# Designing a nanobody against phosphocarrier protein NPr

The target is phosphocarrier protein NPr from Pontiella.

Target sequence: MYLREKEGTLDTHSQIVRINSRFGLHMRPAAEISKVASNFDAIVVFYKGVRIAHAHSVVEMLMLGAFHGDELKMTSVGSDAKEALKAIADLLADYSDDQSPQDIDSEAA

Starting nanobody, numbered sequentially along the chain: QVQLVESGGGLVQAGGSLRLSCAASGFISGAIVLAWYRQAPGKEREWVAAIDPLQGSIKYADSVKGRFTISRDNAKNTVYLQMNSLKPEDTAVYYCYVMGRDEYWGQGTQVTVSA

The structures and binding effects described here, however plausible, are computed predictions rather than measurements.

## The CDR loops on the target's strands

The first design mutates CDR3 with Arg101His. In the starting nanobody, our initial template, Arg101 rests against target Val50. Carrying the mutation, the binder is predicted to bind about as well as the template. Histidine hydrogen-bonds to the Val50 backbone and adds target Ile52, while binder Lys59 loses its packing against target Asp41. These changes may cancel, and the template stays.

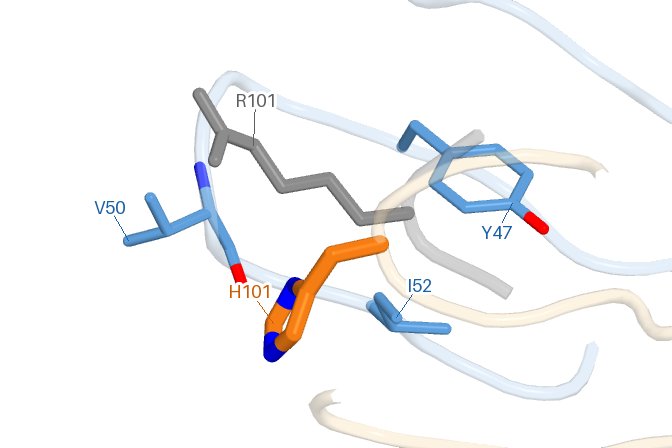
Arg101His beside target Tyr47, Val50 and Ile52, with the old side chain gray, the new one orange and target residues blue. These views use one predicted model apiece and draw its polar contacts as dashes; a bond that most other predictions lack is treated as absent in the text.

Ile32Thr alters a CDR1 residue that lies against target Val45, Ile52 and His54. Introduced into the template, it produces a predicted loss in binding. The complex cannot be modelled reliably, but a hydroxyl group probably suits this largely nonpolar patch poorly.

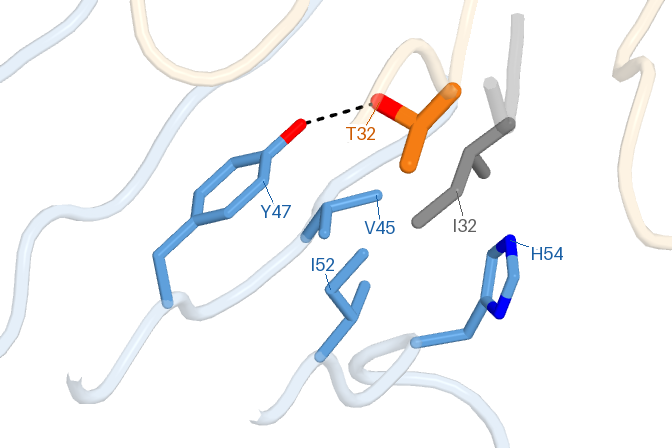
Ile32Thr near target Val45, Tyr47, Ile52 and His54.

Consider Tyr97His, at the base of CDR3, where the tyrosine meets target Thr12. It is expected to hurt binding. No dependable pose emerges; the smaller, more polar ring may fill the space less well.

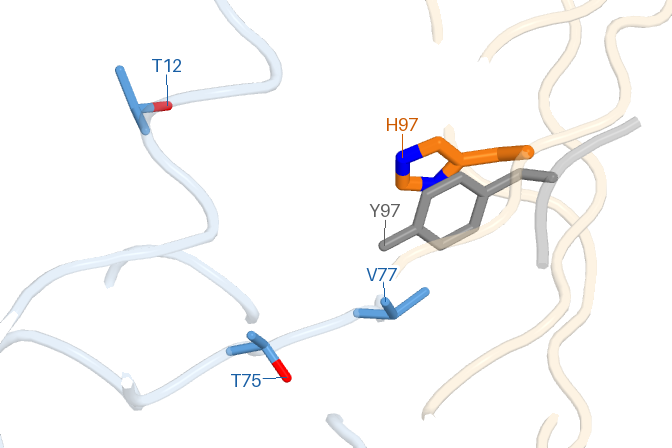
Tyr97His near target Thr12, Thr75 and Val77.

Gly100Tyr and Glu103Trp come together in CDR3. The Gly100 backbone hydrogen-bonds to target Tyr47, and Glu103 forms a salt bridge with target Lys73. Predicted affinity declines from the template's, and the binder's placement becomes uncertain. Crowding at position 100 or the missing charge at 103 could be responsible.

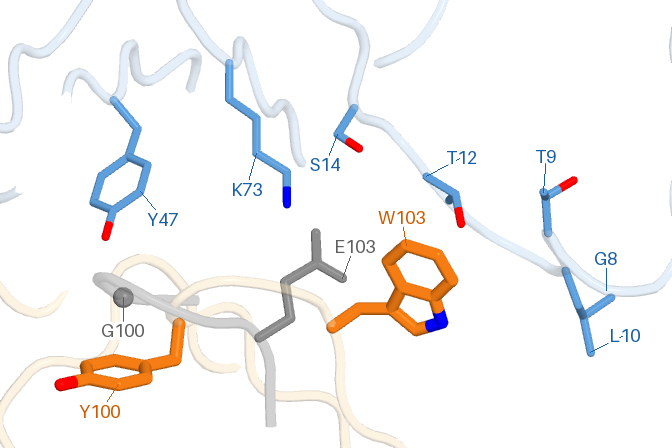
Gly100Tyr and Glu103Trp with target residues including Ser14, Tyr47 and Lys73.

The next design pairs Gly30Ala in CDR1 with Asp52Trp in CDR2. Gly30 grazes target Ile52, while Asp52 lies against target His54 and hydrogen-bonds to it. With both mutations, the binder is predicted to bind worse than the template, and no clear pose results. Tryptophan may be too bulky beside His54, though the alanine could contribute.

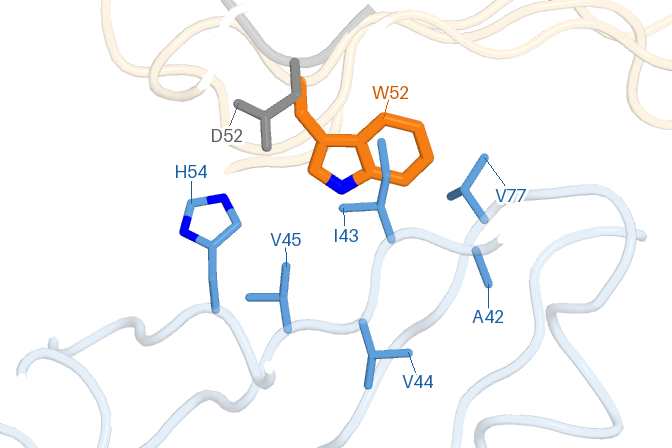
Asp52Trp, with the variant laid onto the earlier design's pose, near target Ile43, Val45, His54 and Val77.

Val33Leu and Ala35Trp enlarge two CDR1 residues. Val33 sits against target Ile43 and Val77, and Ala35 just reaches Val77. Together the mutations produce a computed loss in binding. Without a trustworthy structure, we can only infer that one or both overfill the space.

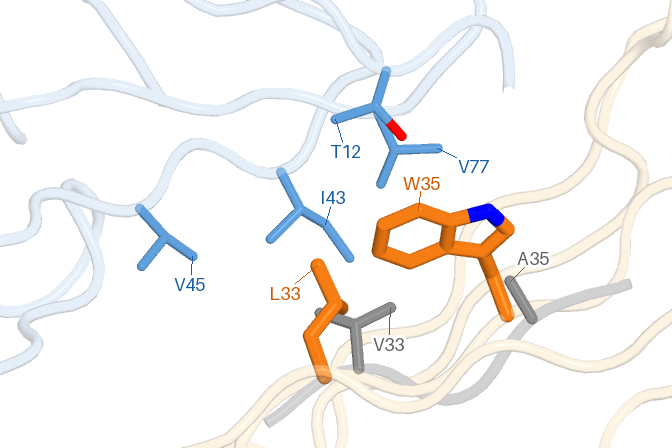
Val33Leu and Ala35Trp near target Thr12, Ile43, Val45 and Val77.

## The polar contacts of CDR2 and the turn of CDR3

Now take Gln55Gly with Gly100Ser. Gln55, in CDR2, touches target His54 and His56 and hydrogen-bonds to His56 and Glu60; Gly100 makes the backbone bond to target Tyr47. The pair is predicted to hurt binding, and the pose is unresolved. Removing a polar side chain or restricting a flexible turn might each explain this.

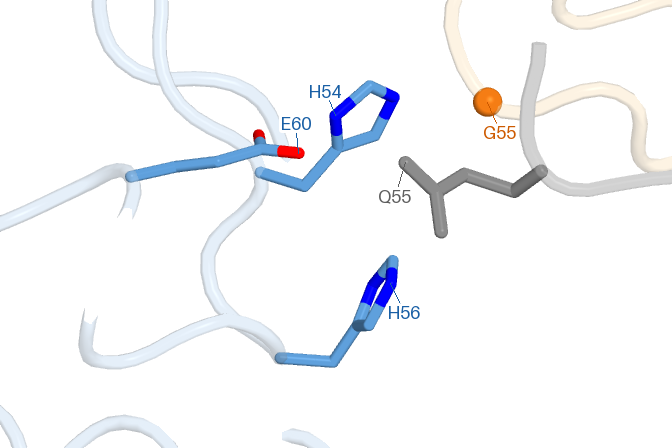
Gln55Gly near target His54, His56 and Glu60.

Gln55Asn shortens that same CDR2 side chain by one methylene while keeping its amide. Modelled affinity falls below the template's, with no reliable pose. Since the chemistry is preserved, glutamine's reach probably matters.

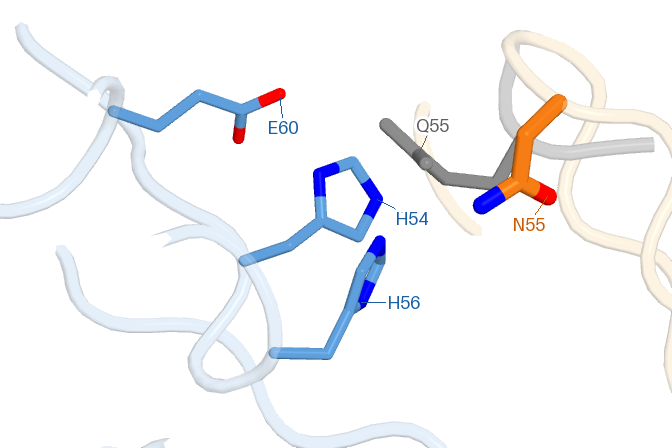
Gln55Asn near target His54, His56 and Glu60.

Asp102Gly removes a CDR3 side chain that has no lasting contact with the target. The resulting binder is predicted to bind much like the template, which is retained. Glycine brushes target Tyr47, and binder Lys59 loses its packing against target Asp41. The aspartate appears to contribute little.

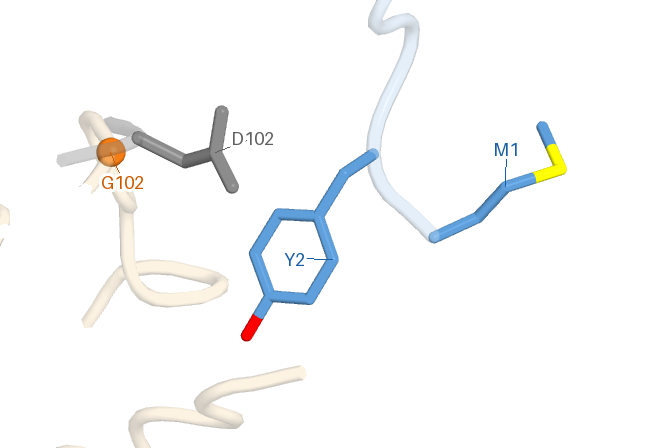
Asp102Gly with target Met1 and Tyr2.

Gly100Asp changes only the glycine whose backbone bonds to target Tyr47. Introduced into the template, it brings a predicted loss in binding, and the binder cannot be placed with confidence. As the serine and tyrosine designs also hint, this turn may need glycine's small size or backbone freedom.

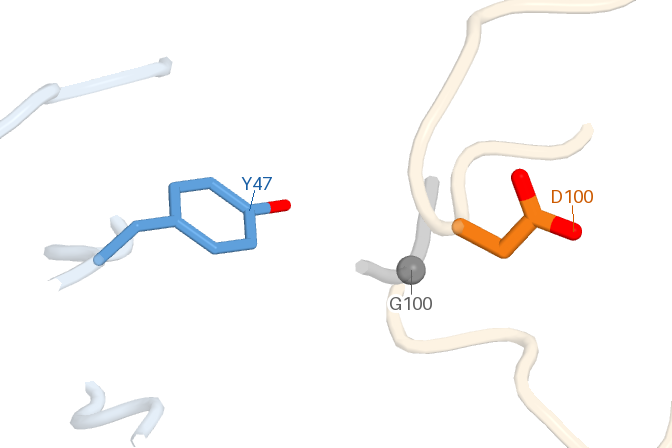
Gly100Asp beside target Tyr47.

## Loop backbones and their neighbors

Consider Pro53Ile, at a CDR2 position with no persistent target contact. It is predicted to help binding, and this design becomes the template. Isoleucine makes no lasting contact either, but nearby Gln55 gains a hydrogen bond to target His54, while Lys59 loses its packing against target Asp41. Replacing the rigid proline may let the loop settle more favorably.

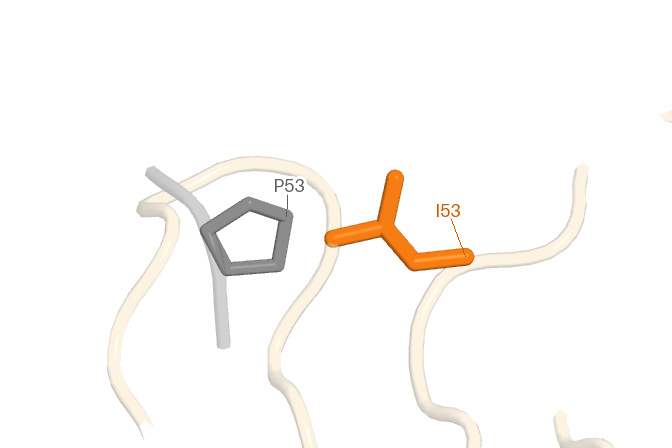
Pro53Ile, with no target residue close enough to be drawn.

Leu34Pro in CDR1 accompanies Arg101Leu in CDR3. Leu34 stays clear of the target, and in this template Arg101 has a backbone hydrogen bond to target Lys73. Predicted affinity improves, so both mutations enter the template. Pro34 remains out of contact, whereas Leu101 keeps the bond and nestles against target Tyr47 and Val50. Binder Met99 trades target Val77 for Tyr47, Tyr37 picks up Val77, and Ile32 leaves Tyr47. Leucine plausibly suits these hydrophobic neighbors, but its effect cannot be separated from the proline's.

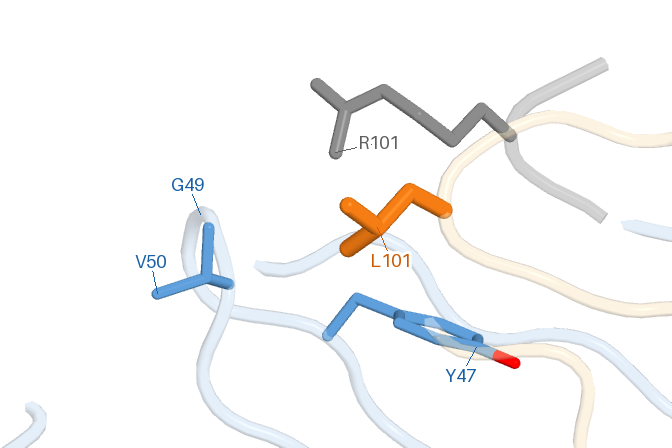
Arg101Leu near target Tyr47, Gly49 and Val50.

## The surface around target Val45, Tyr47 and His54

Ile32Gly removes the CDR1 side chain that now rests against target Val45 and Ile52. Carrying it, the binder is predicted to bind worse than the template. Glycine holds no contact, and although binder Leu54 reaches target Ile52, Val33 and Tyr37 both lose target Val77. A more flexible CDR1 may position its residues less well.

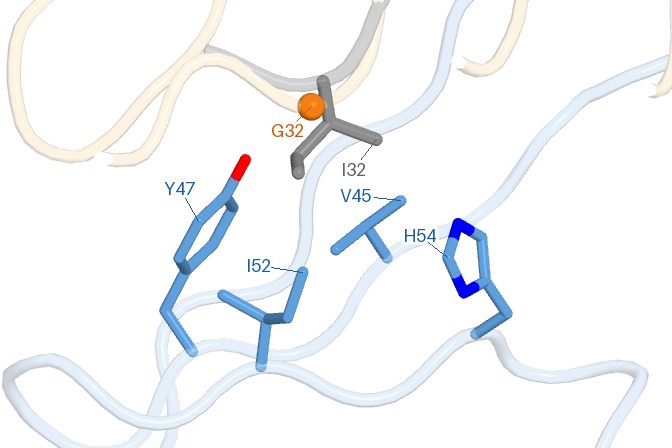
Ile32Gly near target Val45, Tyr47, Ile52 and His54.

Asp52Tyr replaces the CDR2 aspartate that hydrogen-bonds to target His54. In the template, it produces a computed loss in binding. Tyrosine also bonds to His54 and lies against it and target Ile43, and binder Trp47 and Glu103 gain contacts. However, Gln55, Lys59 and Leu101 lose their packing against target His54, Ile43 and Val50, respectively. A large ring here seems to displace other useful contacts, as tryptophan may also do.

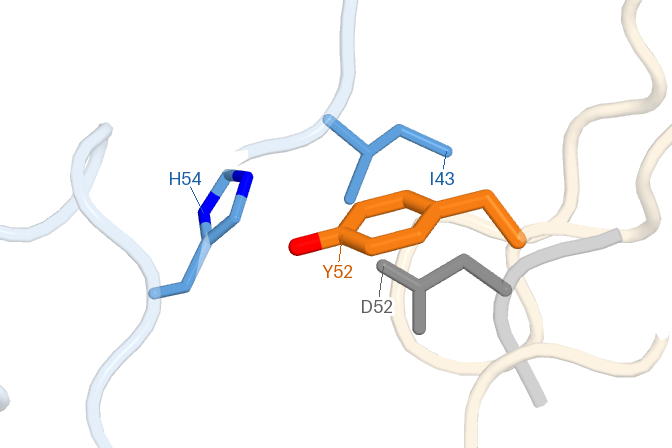
Asp52Tyr beside target Ile43 and His54.

Next comes Ile32Ala, which trims the isoleucine facing target Val45 and Ile52 to a methyl group. It is expected to help binding, and it joins the template. Alanine only skims target Tyr47, but binder Leu54 gains target Ile52 and Met99 gains Ser76 and Val77, although Tyr37 loses Val77. Alanine may make room for its neighbors without glycine's flexibility or threonine's hydroxyl, though threonine was tried in an earlier template.

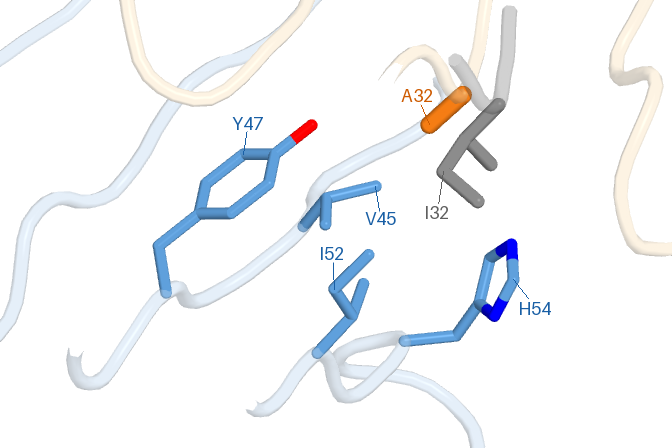
Ile32Ala near target Val45, Tyr47, Ile52 and His54.

Gly100Pro and Asp102Tyr both alter CDR3. Gly100 now lightly touches target Tyr47 and Lys73, and Asp102 grazes Lys73. Predicted affinity drops far below the template's. Proline lies against Tyr47 and tyrosine still only grazes Lys73, while binder Lys59 gains target Ala42. Meanwhile Gly30 loses its backbone bond to target Tyr47, Val33 loses Val77 and Leu101 loses Val50. Proline may distort the turn, consistent with the other replacements of Gly100, but the tyrosine could share responsibility.

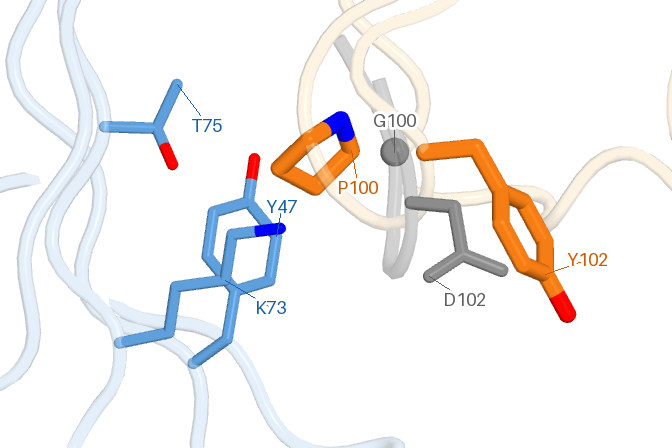
Gly100Pro and Asp102Tyr near target Tyr47, Lys73 and Thr75.

Val33Pro in CDR1 is combined with Leu54Gln in CDR2. Val33 contacts target Ile43 and Val77, and Leu54 covers target Ile52 and His54. With this pair, the binder is predicted to bind far worse than the template. Proline merely brushes target Val45, and glutamine His54. Binder Gly30 and Gln55 lose their hydrogen bonds to target Tyr47 and His54, and Leu101 slips from Val50 to Gly49, though Ala50 gains Val77. Giving up two hydrophobic contacts at once probably explains the loss, with neither mutation isolated.

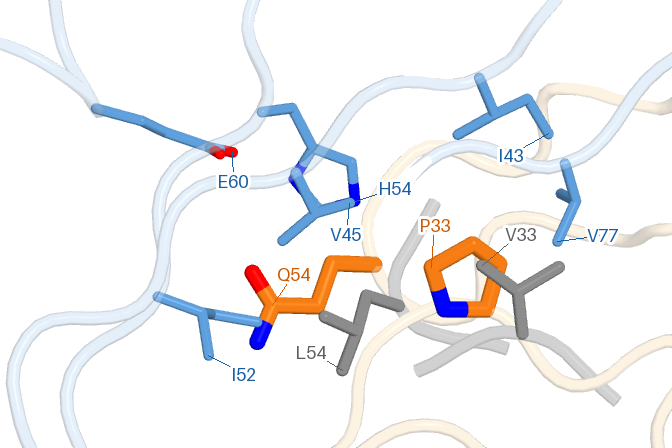
Val33Pro and Leu54Gln near target Ile43, Val45, Ile52, His54 and Val77.

## What the target asks of a binder

The best design carries Ile32Ala, Leu34Pro, Pro53Ile and Arg101Leu. It is predicted to bind far better than the starting nanobody, and its modelled interface is moderately confident.

Final sequence: QVQLVESGGGLVQAGGSLRLSCAASGFISGAAVPAWYRQAPGKEREWVAAIDILQGSIKYADSVKGRFTISRDNAKNTVYLQMNSLKPEDTAVYYCYVMGLDEYWGQGTQVTVSA

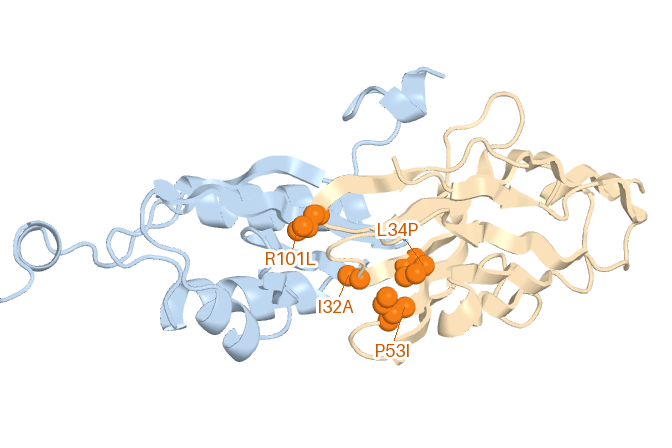
The final complex, with the target pale blue, the binder pale orange and side chains that differ from the start as orange spheres.

The predictions favor medium-sized nonpolar side chains over the target's exposed strands. Binder Val33 meets target Ile43 and Val77, Leu54 covers Ile52 and His54, and Leu101 lies against Tyr47 and Val50. Binder Met99 spans target Val45, Tyr47 and Thr75 through Val77, with Tyr97 also reaching Val77.

Polar contacts surround this center. Binder Asp52 and Gln55 hydrogen-bond to target His54, the Gly30 backbone to Tyr47, and Glu103 to Ser14. Binder Lys59 and Arg45 form salt bridges with target Asp41 and Asp11, and framework Tyr37 and Trp105 meet target His13. Several of these positions are never mutated, so their importance is inferred from the structure alone.

The predictions also favor alanine at binder position 32, isoleucine over proline at 53, and glycine at 100, probably because these help the loops seat their neighbors. They disfavor glycine or threonine at 32, a large ring at 52, a shorter side chain at 55 and histidine at 97. Paired mutations further caution against added bulk at 33 and 35, and against giving up the hydrophobic contacts of 33 and 54.